Let's start with a nanobody of 118 residues and how it sits on its target, a DUF4376 domain-containing protein from Rhodobacterales. Every structure here is generated by a model, and every effect on binding is predicted from those structures, with nothing measured.

The target: MSQIDLSALITATQKQESNRLSARDALAQLRWQHETAGLILADGQHIATTRESQSQIANAAMGVQAGLITDPMPWKTLQGWTEFSPVSLLDMATQVSAHVRACFAAERAISAQLEISEDPAALDLQAAFAQALAAGS

The starting nanobody: QVQLQESGGGLVQAGGSLRLSCAASGTILSPFMPGWYRQAPGKEREFVATIDTGGRTSYADSVKGRFTISRDNAKNTVYLQMNSLKPEDTAVYYCAVWEGGDLDPDYWGQGTQVTVSS

In silico complex, binder last:
Amino acid sequence: MSQIDLSALITATQKQESNRLSARDALAQLRWQHETAGLILADGQHIATTRESQSQIANAAMGVQAGLITDPMPWKTLQGWTEFSPVSLLDMATQVSAHVRACFAAERAISAQLEISEDPAALDLQAAFAQALAAGS
Amino acid sequence: QVQLQESGGGLVQAGGSLRLSCAASGTILSPFMPGWYRQAPGKEREFVATIDTGGRTSYADSVKGRFTISRDNAKNTVYLQMNSLKPEDTAVYYCAVWEGGDLDPDYWGQGTQVTVSS
């Protein structure tokens, strides 16, 4: 019987693990892209969700809750300038938070799939992420 | 290098329908917010419709109920179904994409002419 080539077996295992790590990096980038590419609010207005915008929205919501923002405030949206009432600012913060949570939940679900996969490079991350994001809505 | 290619424009009678397509290359559309703008002669370019990564849609008031935006992420393509067309819809229609930066779109297509005759 021919000897088993242990160096080829070790190399195949190392390649599988390298593919898993690469897939996890690509997944985090895809989550960041979905997280930051904007959101359409329930009333049809569309807003930026860059990390800077997320911070500005969170700060505005805190200002409302602290009683520091009591009047409608101007906000630049993808459709132009508008005003958000204090109630609408809290609602916007709620919708953005839900969107961000859904993106991270999708990443976590697919990361679990990658951990147990025998062929991490074969997983279609874009299709899996879109499906996971839709399921969480 | 990102490219957006519109198609499906043309001449149609009032009350008719057209379906515009925008195929993207050099990027994937699924995480981003593609949309449609239009520009009639002598007027400023105006927003028509957009769709976000979760499938929510937004429309200009002038087209609500008549136009429907959709996307096919597998084909990397976004569509605009235009029904009950009016002469006022005559314009060059542009596909555009936001990648999450500035509030202005990051990429624009070359445009497709839609002409609605009375």

Residues are numbered sequentially along each chain, without an antibody numbering scheme. The binder's CDR2 lies against the target's strand residue I40. There, binder D52 hydrogen-bonds to the I40 backbone, while T53 bonds to target H34, and S58 to the target's G44 backbone and Q79. In CDR1, I28 meets target Q126, P31 and F32 lean on the helix carrying Q33, and M33 spreads across target G38 to I40, H46 and L78. From CDR3, W98 and L103 converge on target L78, and the binder's framework adds F47 against target H46 and Q79.

Each round edits the best binder so far, which we'll call the parent.

## Round 1: positions 52 and 53

We begin with D52E and T53P in CDR2, and computed binding goes down. The model cannot place this variant reliably, so we can only reason from the parent. Glutamate may overshoot the target's I40 backbone, and proline lacks the hydroxyl that could bond to target H34. We keep the starting design.

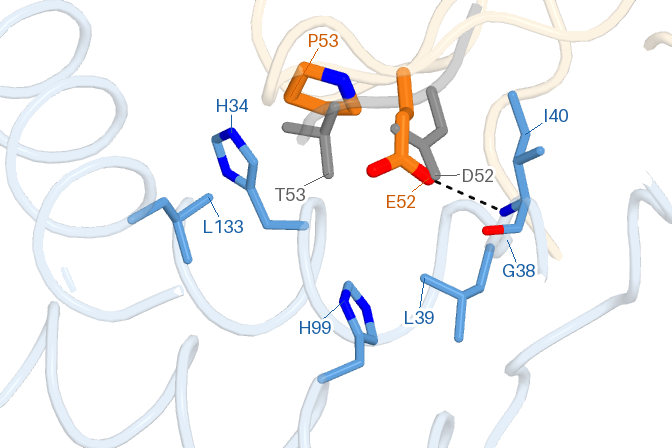
D52E and T53P near target H34 and I40, with old side chains gray, new ones orange and target residues blue. In every panel, a dashed line is a polar contact in that particular model; the description keeps to bonds found in a majority of the models.

## Round 2: positions 33, 54 and 98

Together, M33P, G54R and W98F are predicted to boost binding. In CDR1, proline trades methionine's broad footprint for a compact fit against target A37 and H46. In CDR2, arginine reaches target H99, L133 and S137, where glycine made no lasting contact. CDR3's smaller ring still meets target L78, now joined by binder F47 and T50. The added reach plausibly helps, though we can't divide the credit. This becomes the parent.

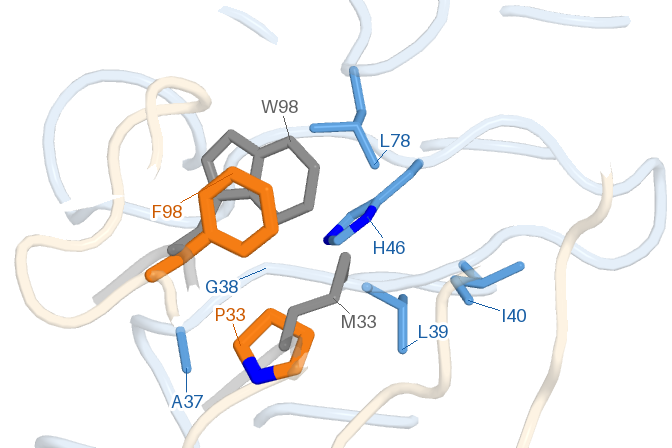
M33P and W98F, shown with target A37, H46 and L78.

## Round 3: positions 52 and 98

D52V with F98I makes a poorer predicted binder, and its placement is uncertain. Valine's side chain cannot hydrogen-bond to the target's I40 backbone, and isoleucine removes the flat ring that lay against target L78. Either could matter, and we keep neither.

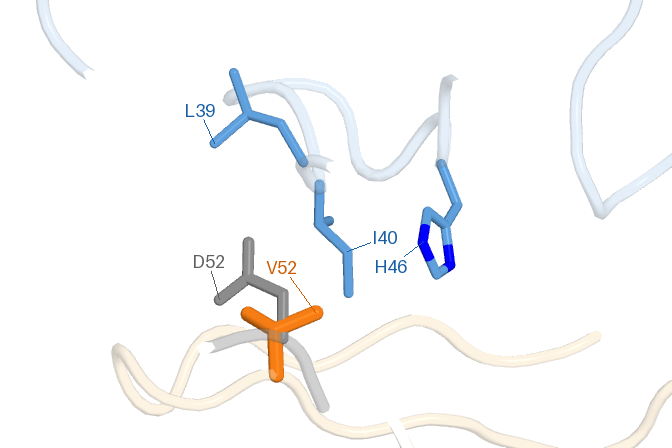
D52V beside target L39, I40 and H46.

## Round 4: positions 52, 101 and 103

Next come D52E, G101S and L103I, and the predicted effect is strongly negative. No dependable complex emerges. In the parent's CDR3, G101 skims target T36, A37, A48 and T50, while L103 rests on A48 and K76 to L78. A serine side chain or isoleucine's branch near the backbone might disturb that loop, but D52E is a suspect again too. The parent stays.

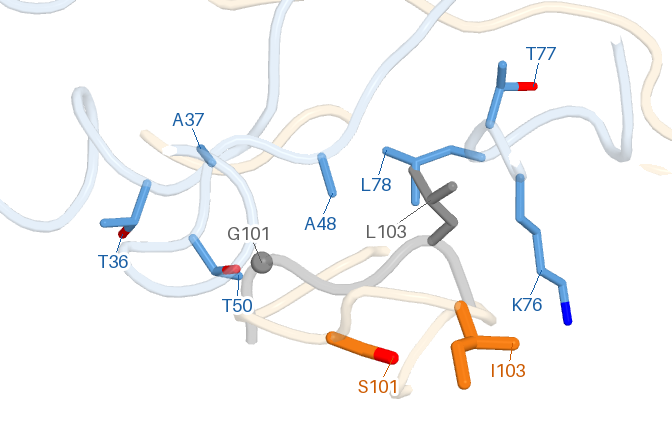
L103I and G101S among target T36, A48 and K76 to L78.

## Round 5: positions 28 and 50

With I28L and T50R, computed binding falls, and again the model finds no convincing arrangement. Leucine is a modest change beside target Q126. Arginine looks more disruptive, since it puts a long, charged chain where the binder's small T50 nestles among target I40, H46 and L78. That is only an inference, and both edits are dropped.

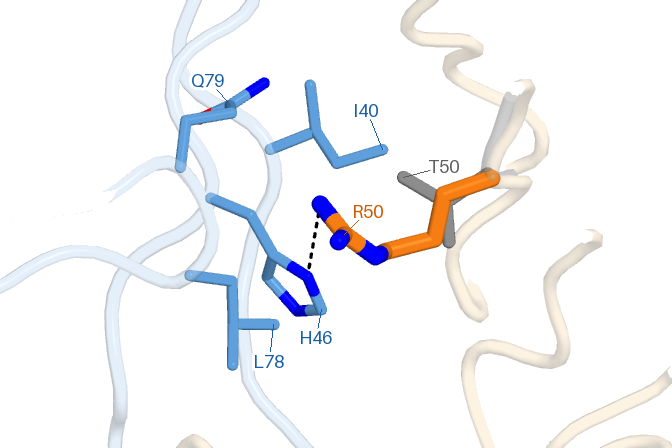
T50R with target I40, H46, L78 and Q79.

## Round 6: positions 28 and 34

Two CDR1 edits, I28K and P34A, give a much better predicted binder. Lysine lies against target Q126 just as isoleucine did, and neither residue at binder position 34 holds a contact. Elsewhere, binder T50 gains a hydrogen bond to target H46, while R56 loses one to target Q95. Removing the proline may let the backbone settle differently, but the contacts don't explain a gain this large. We carry both forward.

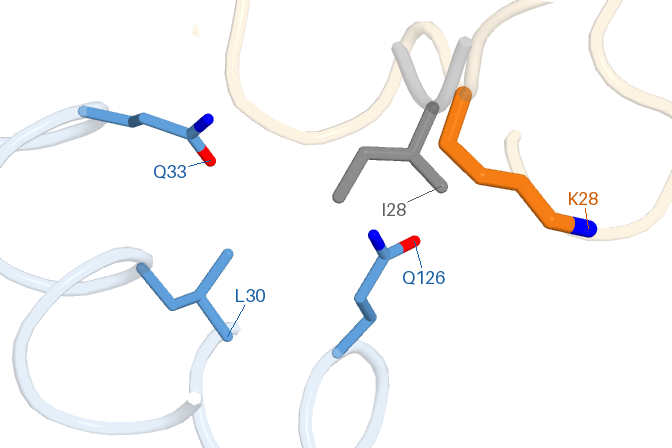
I28K next to target L30, Q33 and Q126.

## Round 7: positions 31 and 56

The pair P31L and R56H is computed to be favorable. Proline sat against target L30 and Q33, whereas leucine lightly brushes those along with H34, A37 and Q126. Histidine stays on target I40 but gives up arginine's bond to its backbone. Over in CDR3, binder D104 forms a salt bridge with target K76 as L103 lets go of that lysine. The charge pair may outweigh the losses, and this is our new parent.

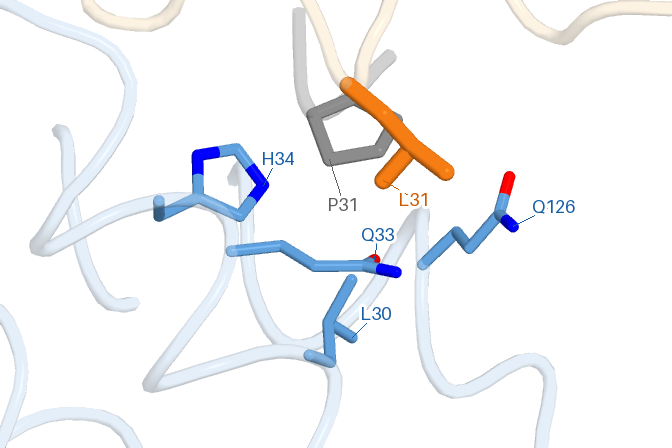
P31L facing target L30, Q33, H34 and Q126.

## Round 8: positions 31, 50 and 101

Now L31N, T50G and G101S, and computed binding drops sharply. Asparagine gains a hydrogen bond to target H34, binder H56 gains one to the I40 backbone, and serine grazes the same target residues as G101 did. But glycine at binder position 50 gives up target H46 and L78 and only just reaches I40, and the salt bridge to target K76 disappears. The new bonds apparently can't pay for those losses, so the parent stands.

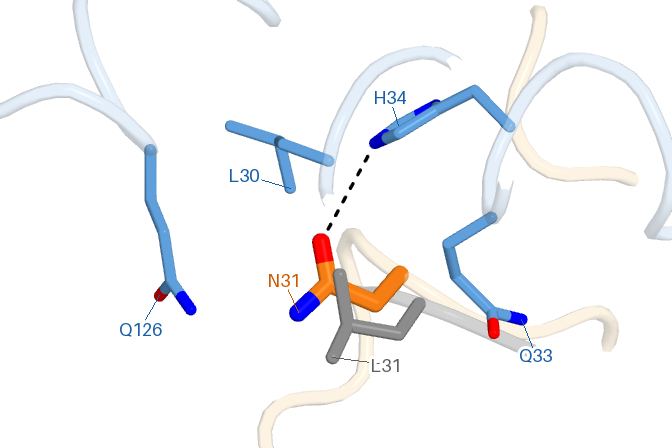
L31N with target L30, Q33, H34 and Q126.

## Round 9: positions 28 and 54

K28I and R54G restore two starting residues, and the predicted effect is negative. Isoleucine still meets target Q126, but glycine loses arginine's hydrogen bond to target H99 and its contact with L133. The binder repositions: its L31 engages target H34, Q126 and F129, while its P33 leaves H46, T53 loses its bond to H34, and S58 no longer lies snugly against G44. We keep the parent.

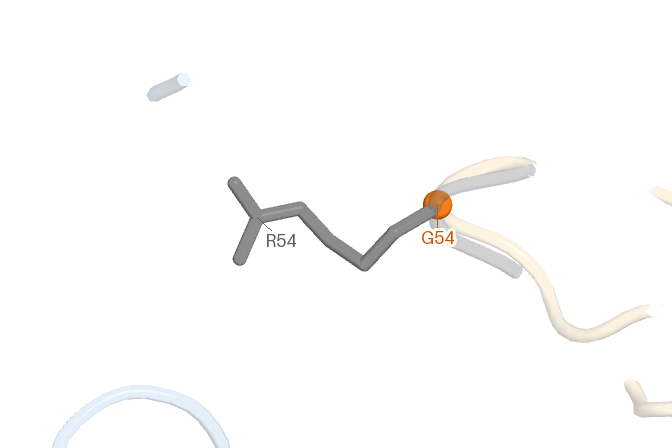
R54G with the old binder laid onto the new pose, where no target residue is near enough to draw.

## Round 10: positions 54 and 98

R54K and F98Y are predicted to diminish binding greatly. Lysine keeps the charge and the contact with target L133 but loses H99, which arginine's broad guanidinium tip may be better shaped to engage. Tyrosine still meets target L78, though its hydroxyl may be unwelcome by that nonpolar patch. The contact changes alone hardly account for so steep a fall. Neither edit survives.

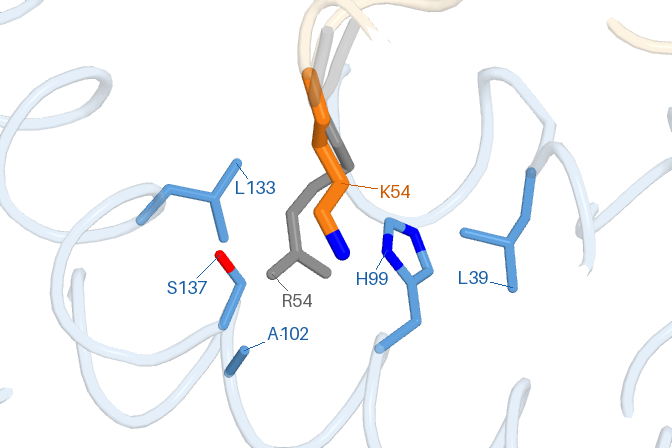
R54K near target H99, L133 and S137.

## Round 11: positions 54 and 56

When R54G is paired with H56R, computed binding goes down. The restored R56 bonds to the target's I40 backbone and Q95, and extends to L41 and A42. Yet target H99 and L133 are released, and the binder moves, with its P33, T53 and S58 losing the same contacts as in round 9. R54G is the shared edit, which suggests that R54 holds the orientation. The parent is unchanged.

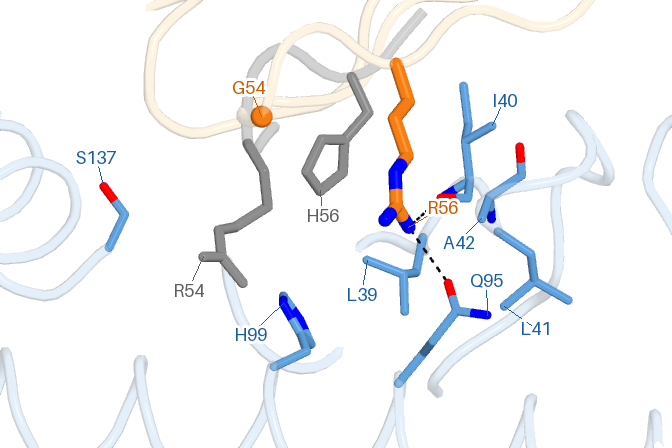
H56R and R54G with target I40, A42, Q95 and H99.

## Round 12: positions 33, 101 and 103

The trio P33A, G101P and L103V is computed to be highly unfavorable. Alanine only grazes target A37 and H46, and proline at 101 retains just a faint touch on target T50. Valine keeps target T77 and L78 and picks up K76, but misses I47 and A48. Binder Y37 and T50 gain hydrogen bonds to the target's L78 backbone and Q79, respectively, yet binder F47 and T50 slip off L78, and K28 leaves Q126. Looser packing is the likely cost, and we discard all three.

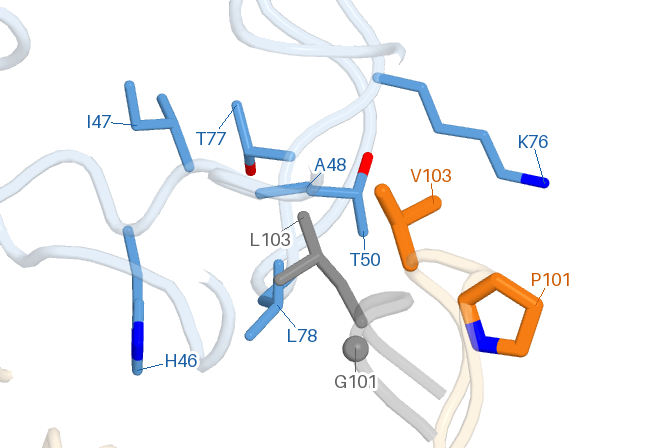
L103V and G101P with target I47, A48, T50 and L78.

## Round 13: positions 31 and 56

L31Q plus H56Y yields a far poorer predicted binder. Glutamine settles on target L30 in place of leucine's light, wide contact, and tyrosine stays on target I40. The larger change is at binder R54, which abandons target H99 and L133 for L39 and the I40 backbone. So arginine may help only when it points toward H99. We stay with the parent.

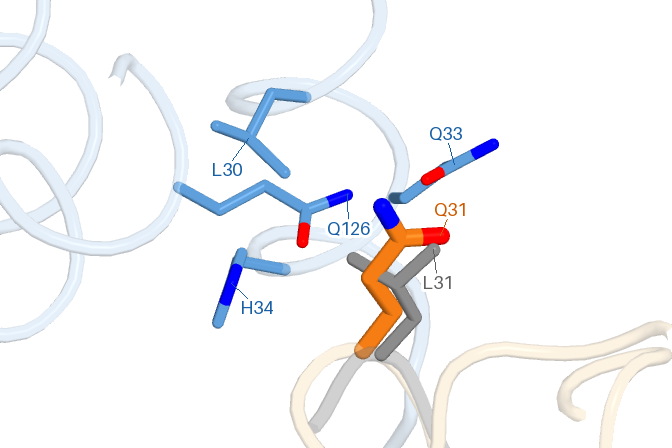
L31Q alongside target L30, Q33, H34 and Q126.

## Round 14: positions 50 and 52

For T50D and D52T, the predicted effect is heavily negative, and the model can't settle on a placement. The pair effectively moves a negative charge from beside the target's I40 backbone into the space between I40, H46 and L78. Burying a carboxylate there is probably costly, and threonine may not reproduce aspartate's backbone bond. Both are set aside.

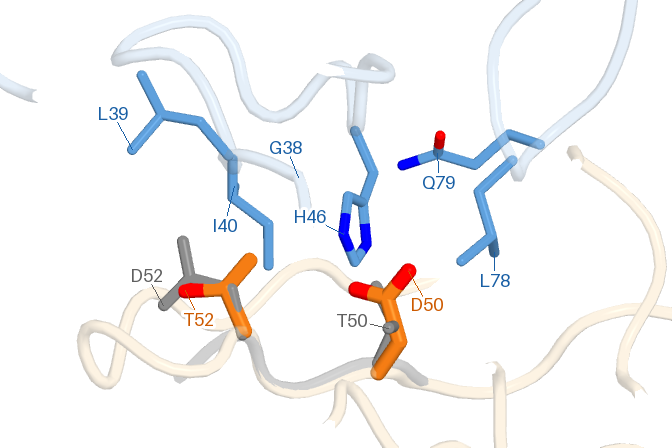
T50D and D52T, with the variant laid onto the earlier design's pose, near target I40, H46 and L78.

## Round 15: positions 58 and 103

Computed binding plunges with S58L and L103I, leaving no trustworthy structure to inspect. Leucine lacks serine's hydroxyl, so the parent's bonds to the target's G44 backbone and Q79 are at risk. Isoleucine may fit target I47, A48, T77 and L78 less well than leucine, though it is never tested alone. The parent remains.

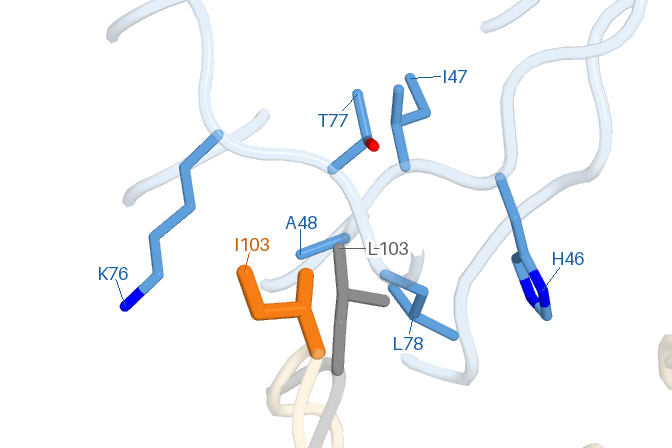
L103I with target I47, A48, T77 and L78.

## Round 16: positions 50 and 58

T50P and S58Q are predicted to diminish binding substantially. Proline keeps target I40 and L78 but loses H46, hydrogen bond included. Glutamine preserves the bond to the target's G44 backbone but loses I40 and Q79. Binder H56 gains a bond to the I40 backbone, evidently too little to replace two small hydroxyl side chains that both pack and bond. These edits are dropped too.

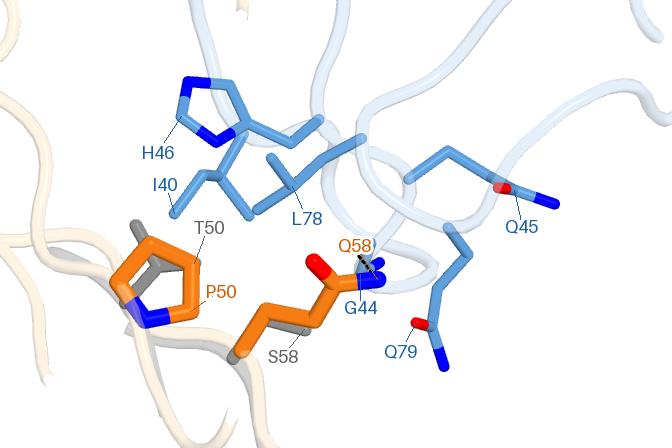
S58Q and T50P with target I40, G44, H46 and Q79.

## What this target wants

The best design is the one from round 7, carrying I28K, P31L, M33P, P34A, G54R, R56H and W98F. It is a far better predicted binder than the start, and its interface is modelled with confidence.

Its sequence: QVQLQESGGGLVQAGGSLRLSCAASGTKLSLFPAGWYRQAPGKEREFVATIDTRGHTSYADSVKGRFTISRDNAKNTVYLQMNSLKPEDTAVYYCAVFEGGDLDPDYWGQGTQVTVSS

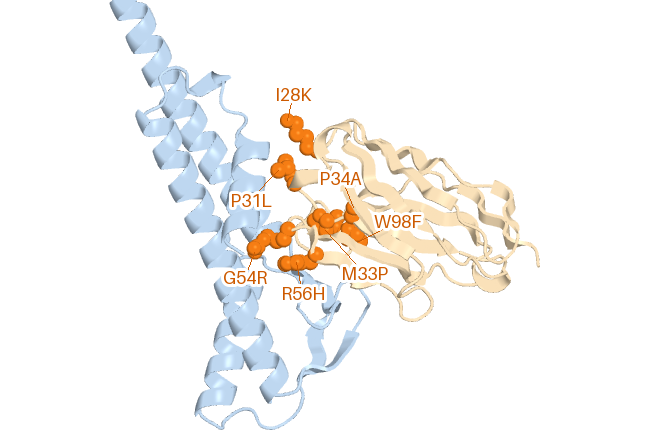
The whole final complex, target pale blue and binder pale orange, with side chains that differ from the start as orange spheres.

Because the edits came in groups, each preference is an inference. In the binder's CDR2, the predictions favor short polar side chains: T50 bonding to target H46, D52 to the I40 backbone, T53 to H34, and S58 to G44 and Q79. They also favor R54 reaching target H99 and L133, with H56 resting on I40.

Around target L78, they favor nonpolar cover from the binder's F47, F98 and L103, with an acidic D104 opposite target K76. In CDR1, the preferred combination has K28 by target Q126, a lightly touching L31, a compact P33 against target A37 and H46, and A34 in support.

They argue against replacing the binder's T50, D52 or S58, shortening R54 or L103, or giving up G101. Be wary even of conservative swaps, and of new hydrogen bonds that come at the expense of the fit around target H46, L78 and H99.